# Minibinder variants against a CSD domain-containing protein

The target is a CSD domain-containing protein from Candidatus Woesearchaeota.

Target sequence: MKGTVKFFNTGKGFGFIAGEDGKEYFVHLTAIADGSRLRENDAVTFDVEQGDRGPKAVNVKLDKGTEEESPAEEATEAPAEEAPAEEAPQEEQAETQEN

Starting binder sequence: SPVERAERELRRITREGIRELDRVARKEGISRRLARRVRRDMIEARIDFMNFYRRFARERPGEEAEILEMVKGAQPEIYDIMIELAVEEAHQ

Predicted starting complex, target first:
Amino acid sequence: MKGTVKFFNTGKGFGFIAGEDGKEYFVHLTAIADGSRLRENDAVTFDVEQGDRGPKAVNVKLDKGTEEESPAEEATEAPAEEAPAEEAPQEEQAETQEN
Amino acid sequence: SPVERAERELRRITREGIRELDRVARKEGISRRLARRVRRDMIEARIDFMNFYRRFARERPGEEAEILEMVKGAQPEIYDIMIELAVEEAHQ
């Protein structure tokens, strides 16, 4: 399945992938097959594994070769139009609120 | 409000994760320093999940419940991994 990385925290080693089916999948760095550092908006291929707490992404690989081979043909449909996040991500630094 | 509910749910899951960390730390001999570091990481991860929820809920109005359920599934998964890694580190 193809998807796009919506969020990835490299310090903690987890993130979420928006699949082409319109669903989001949890990913942990141990499920990244090629050892790549995922970044927001990276195109990926992945498999879905059903866990006890919902589906998750496994065997995650960067999918740059497919899009890179036909950038003109694929880009004309504006596949990145759904990336309206021109705003900087609102990231509040950690607040040490605990019990 | 949906945001306040989401934050309450994520805080609850964090408290449960910290309780499990404390239980495992006693059983497996995780040092106090290591346990404090993992607890901090759990709190920081909750903040990241909350920021993710806010962003996606804004981008997808009407899908807040689905986004929350996804986050509520992912949060304890990462906590389990954090505890496993702490046990491995304590036994090194």

All structures and binding outcomes here are model predictions, and experiments might show otherwise.

## Helices 2 and 3 along the target's strands

The first variant combines R39->Y and R55->N, both in binder helix 2, and underperforms the starting design in silico. Binder R39 has no stable partner, whereas R55 hydrogen-bonds to the backbone of target K6 and forms a salt bridge with target E40. The variant cannot be placed reliably on the target, so its contacts are unknown, and neither edit can be blamed alone. The starting sequence remains the working design.

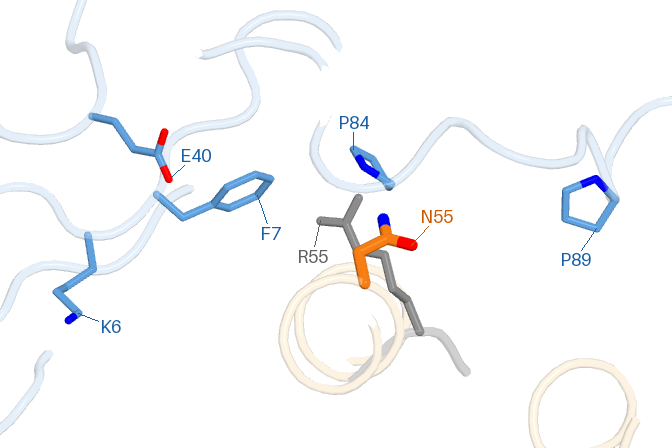
Binder edit R55->N near target K6, F7 and E40, with the old side chain in gray, the new one in orange and target residues in blue. Each close-up shows one of several predicted models, with close polar atoms joined by dashes; the description keeps to bonds found in a majority of the models.

With F49->M in helix 2 and M70->W in helix 3, predicted affinity falls. In the working design, binder F49 rests against target F14 and F16, and binder M70 against target F16 and E24. Removing one ring and adding a bulkier one nearby may spoil the fit around target F16, although no dependable binding mode emerges to support this.

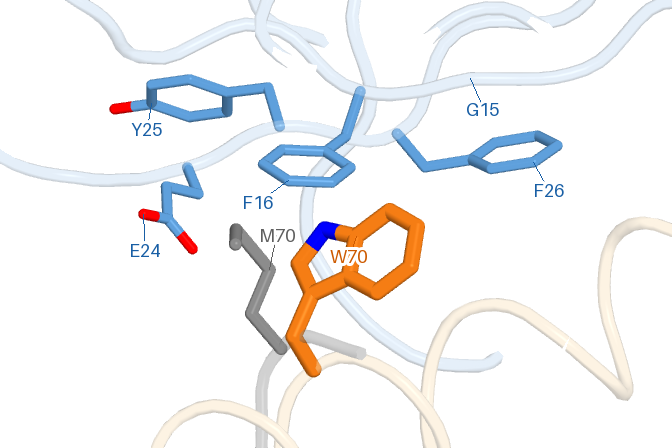
Binder edit M70->W beside target F16, E24 and F26.

The single edit A45->K, in helix 2, also lowers predicted affinity. The alanine methyl group lies against target F14, and the lysine variant has no well-defined placement. A long, charged side chain is probably hard to accommodate so close to the ring.

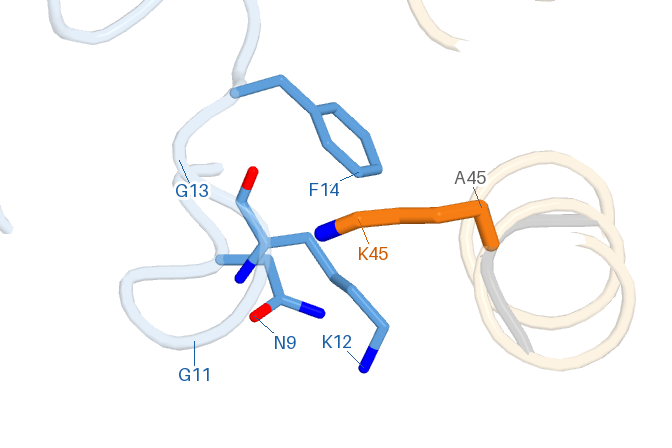
Binder edit A45->K near target N9, K12 and F14, with the variant overlaid on the earlier design's pose.

## Helix 1 and the middle of helix 2

Making the edit R46->K in helix 2 leaves predicted affinity about the same. The binder repositions, but neither side chain holds a contact with the target. The exchange also conserves the positive charge, and it is not carried forward.

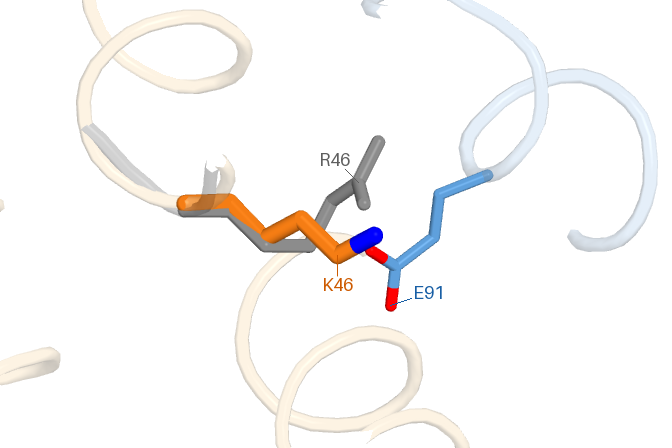
Binder edit R46->K with target E91, the old binder overlaid on the new pose.

In helix 1, I13->V performs on a par with the working design in silico. Valine is one carbon smaller but still branched and hydrophobic, and neither residue engages the target consistently. The binder keeps I13.

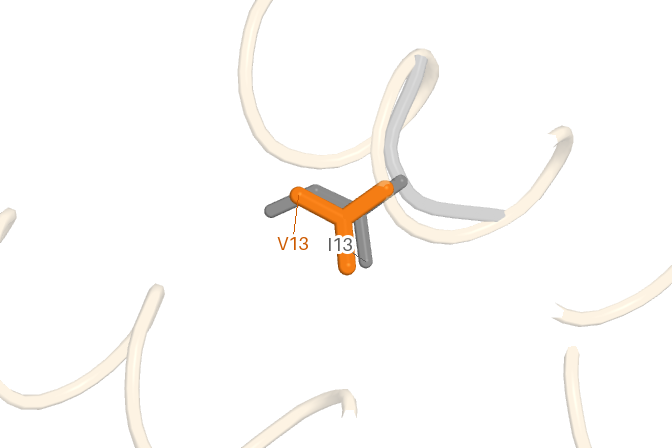
Binder edit I13->V, with no target residue near enough to draw.

The same exchange in helix 2, I47->V, makes no appreciable difference to predicted affinity. Although the binding geometry moves, this position has no lasting target contact before or after, which may explain the tolerance. The working design is still the starting sequence.

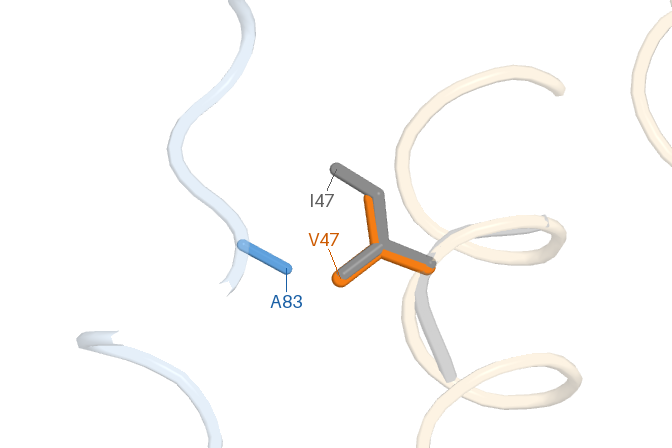
Binder edit I47->V with target A83, the old binder overlaid on the new pose.

## The aromatic patch and its rim

A variant pairing F52->Y in helix 2 with I81->F in helix 3 roughly matches the working design in silico. Binder Y52 preserves the packing against target F7 and F16 and adds a hydrogen bond to target E24. Binder F81 keeps the contact with target H28 and also reaches target T30. Meanwhile, binder R55 loses its hydrogen bond to the backbone of target K6. The added contacts bring no net predicted benefit, and neither edit is kept.

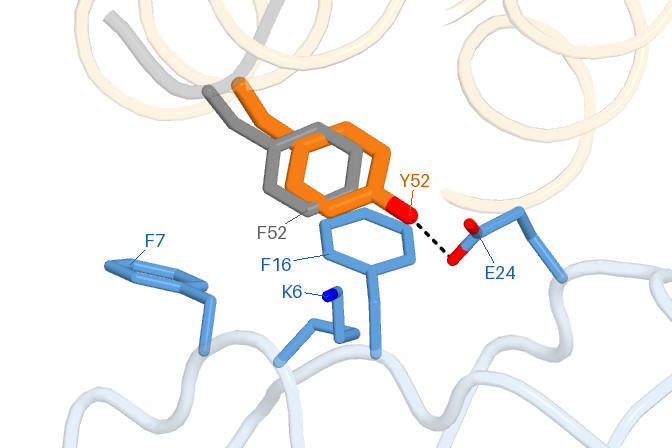
Binder edit F52->Y among target K6, F7, F16 and E24.

Predicted affinity holds steady under R55->E, a charge reversal in helix 2. The hydrogen bond to target K6 and the salt bridge with target E40 both disappear, and in the shifted complex the glutamate only grazes target K6. These polar contacts therefore seem to add little, perhaps because water competes for them. The working design retains R55.

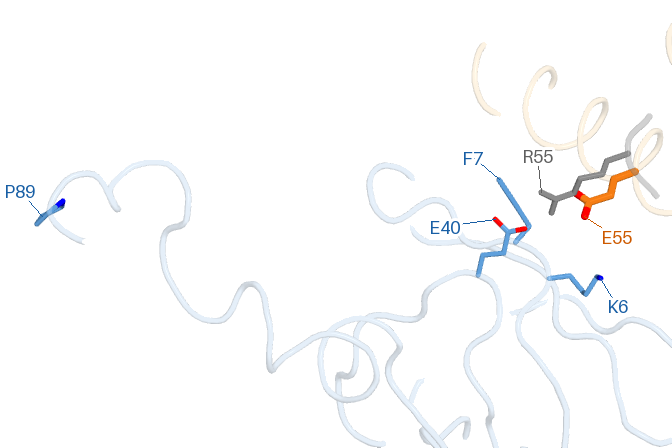
Binder edit R55->E near target K6, F7 and E40.

The helix 2 variant F49->Q underperforms in silico. It gives up the ring that lies against target F14 and F16, and its bound arrangement is uncertain. A polar amide is plausibly a poorer partner for two phenylalanines, so this working design appears to rely on the ring.

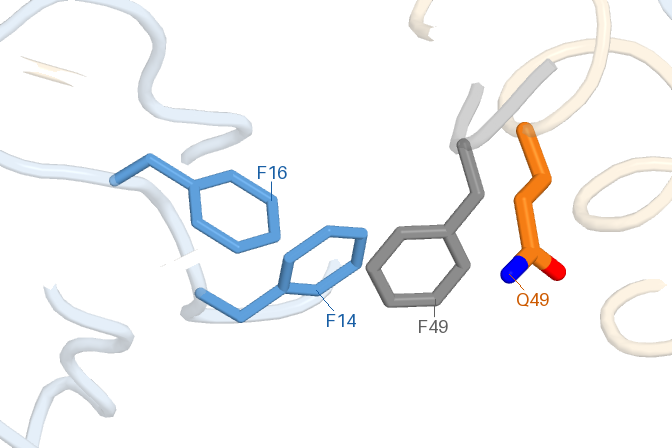
Binder edit F49->Q beside target F14 and F16, with the variant overlaid on the earlier design's pose.

When A45->D is introduced in helix 2, predicted affinity falls. As with lysine, a charged group replaces the methyl that touches target F14, and no trustworthy complex results. Since both charges fare poorly, the likely problem is added size or polarity next to the ring, whatever the sign.

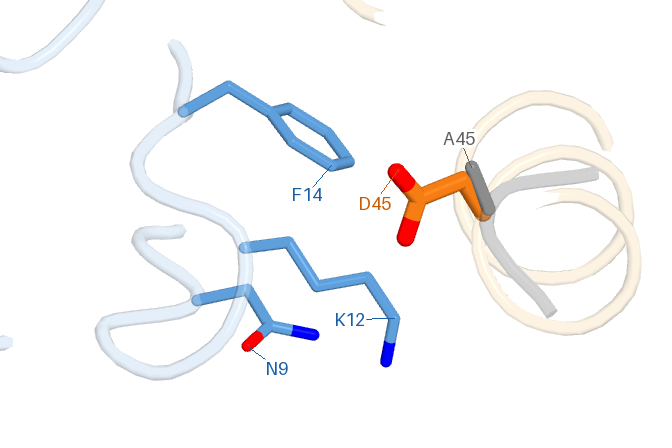
Binder edit A45->D near target N9, K12 and F14.

Another helix 2 edit, R55->S, comes out level with the working design in silico and is not adopted. The binder shifts, and serine keeps neither of the arginine's links to target K6 and E40. Together with the glutamate variant, this suggests that losing those links does not by itself explain the result for R39->Y with R55->N.

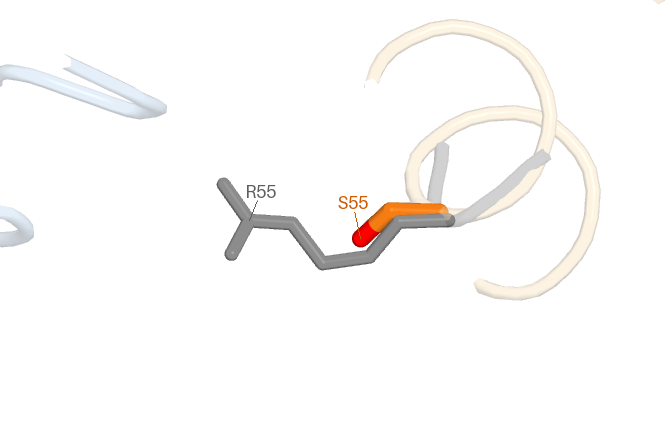
Binder edit R55->S, with the old binder overlaid on the new pose and no target residue near enough to draw.

## Around target F14

With I78->L in helix 3, predicted affinity rises. Isoleucine contacts target F14 alone, whereas leucine contacts both F14 and F26 on the target's strands. The two side chains are equal in size, but leucine branches farther from the backbone, which may let it reach both rings. This variant becomes the working design.

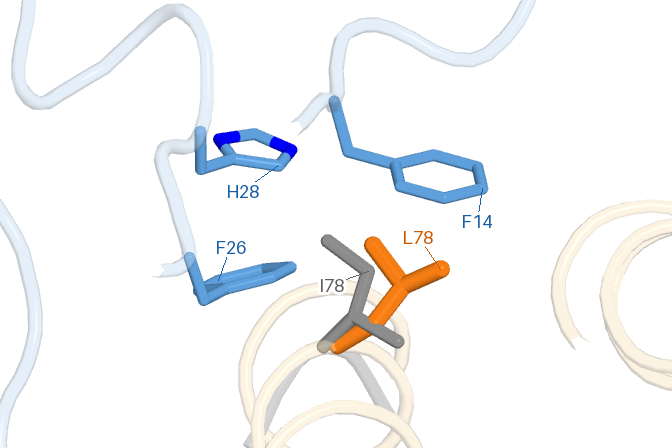
Binder edit I78->L near target F14, F26 and H28, the old binder overlaid on the new pose.

At the same position, L78->A underperforms the new working design in silico. The binder moves, and alanine retains the contact with target F26 but loses target F14. Isoleucine and alanine thus each meet only one of these rings, which supports the idea that spanning both is what helps. Leucine stays.

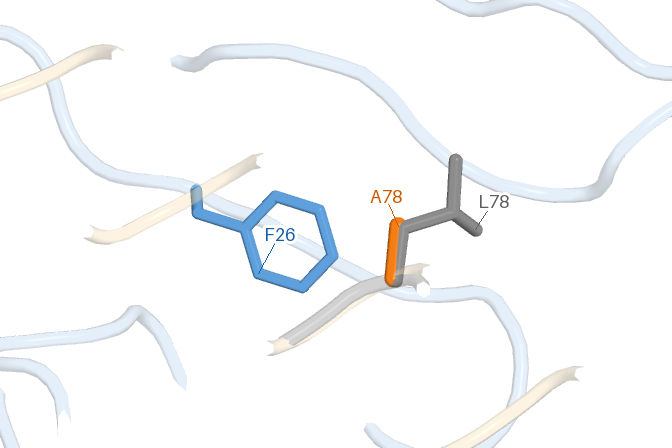
Binder edit L78->A beside target F26, the old binder overlaid on the new pose.

The edit D48->G in helix 2 brings a fall in predicted affinity. In the working design, the aspartate hydrogen-bonds to target N9 and sits against target K12 and F14. Glycine, in an altered binding geometry, only brushes target F7 and F14. Both the lost contacts and glycine's tendency to destabilize helices could contribute.

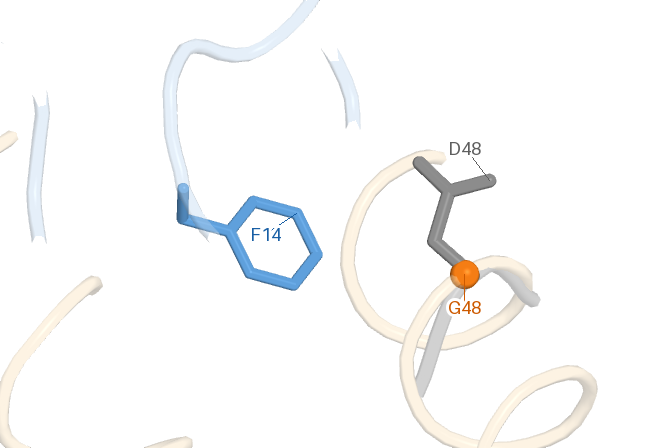
Binder edit D48->G beside target F14, the old binder overlaid on the new pose.

## Around target K6 and R53

Late in helix 2, F56->L outperforms the working design in silico by a wide margin. Leucine has the same partners as phenylalanine, target K6 and E24, but the binder resettles and its F52 gains a contact with target K6. A smaller side chain may let the helix seat more comfortably, though the contacts alone do not explain so large a gain. The working design now carries L56 and L78.

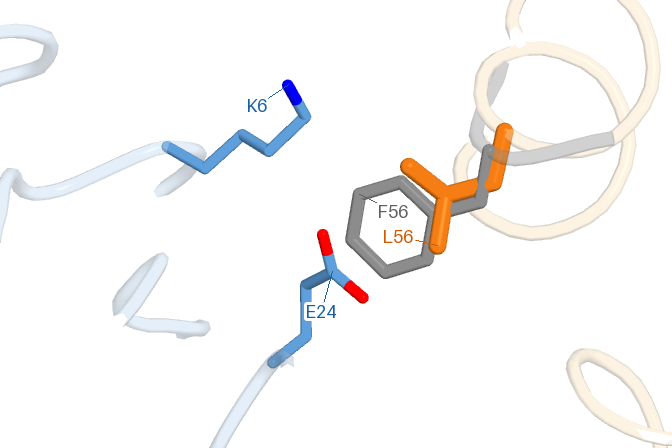
Binder edit F56->L near target K6 and E24, the old binder overlaid on the new pose.

Combining E4->M in helix 1 with P76->R in helix 3 raises predicted affinity. Binder position 4 has no regular target contact in either form. Binder R76 lies against target R53, as the proline does, but brings two positive charges close together. As the complex adjusts, binder E77 gains packing against target R53, and binder R60 replaces R55 as the like charge near target K6.

Removing a proline may steady helix 3 enough to outweigh the repulsion, but the effects of the two edits cannot be separated. Both enter the working design.

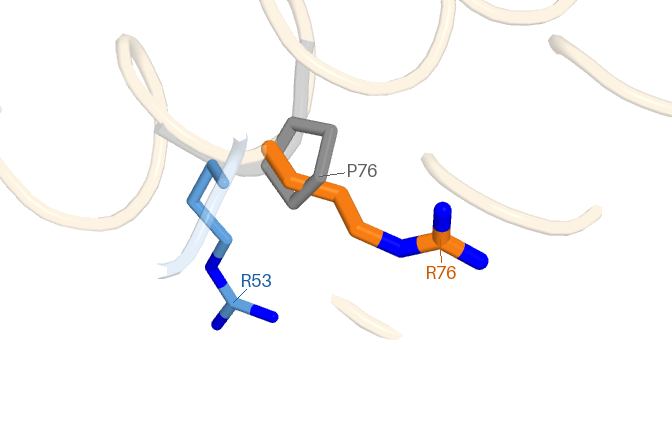
Binder edit P76->R beside target R53, the old binder overlaid on the new pose.

## The central turn of helix 2

Predicted affinity is essentially unchanged by I47->R. Isoleucine has no consistent partner, and after a shift of the binder the longer arginine makes only glancing contact with target A83 and E87. No salt bridge forms despite the nearby acid, and the edit is not retained.

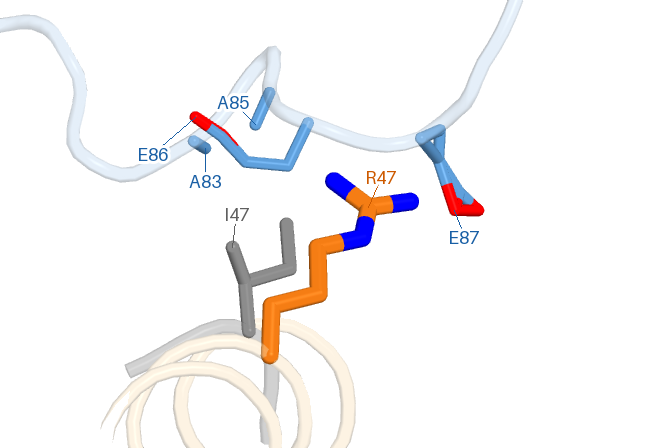
Binder edit I47->R near target A83, E86 and E87.

The variant F49->N performs about as well as the working design in silico. Packing against target F14 and F16 dwindles to a light touch as the binder moves. Binder M70 gains a contact with target E24, and binder R60 is no longer close to the like charge of target K6.

These changes may compensate for the missing ring. Alternatively, the accumulated edits may make the binder less dependent on it than the design that receives F49->Q. The two variants differ in both side chain and background, so the cause stays open. The working design keeps F49.

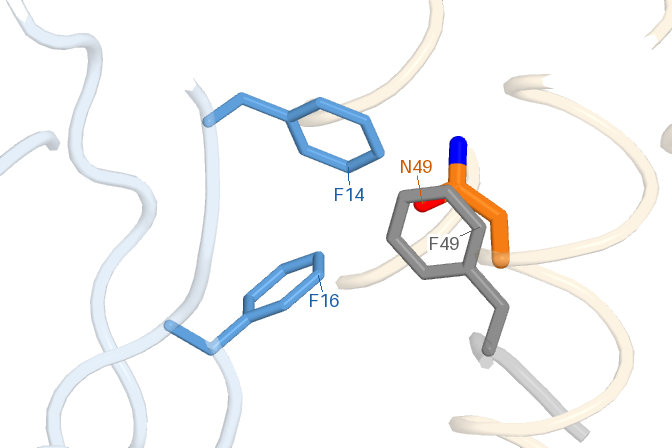
Binder edit F49->N beside target F14 and F16.

## The interface as a whole

The best design overall carries E4->M, F56->L, P76->R and I78->L. It far outperforms the starting design in silico, and its interface is predicted with confidence.

Final binder sequence: SPVMRAERELRRITREGIRELDRVARKEGISRRLARRVRRDMIEARIDFMNFYRRLARERPGEEAEILEMVKGAQRELYDIMIELAVEEAHQ

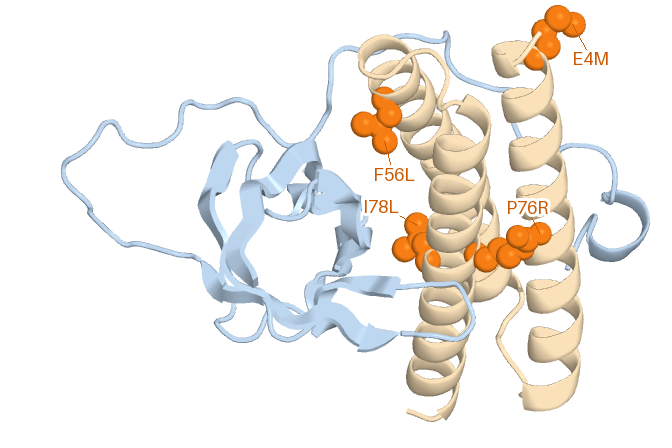
The whole final complex, with the target in pale blue, the binder in pale orange and side chains that differ from the start as orange spheres.

The predictions favor a hydrophobic binder face over the target's aromatic strand residues F7, F14, F16 and F26. Binder A45, F49 and F52 in helix 2 supply it, with M70, A74, L78 and I81 in helix 3. Shape appears to matter more than bulk. Leucine is favored over phenylalanine at binder position 56, and over isoleucine or alanine at 78, where it spans target F14 and F26.

Polar contacts surround this face. Binder D48, which hydrogen-bonds to target N9, is favored over glycine. Modelled salt bridges join binder D41 and E44 to target K12, binder E59 to target K6, binder R60 to target E24, binder E77 to target K56 and binder D80 to target R53, although no variant edits these positions. Binder R55 can give way to glutamate or serine at little predicted cost, and binder M4 and R76 are supported only as a pair.

On the binder, the predictions argue against a charged residue at 45, glycine at 48 and alanine at 78. They leave phenylalanine as the safer choice at 49, where a polar replacement is tolerated in one setting but lowers predicted affinity in another.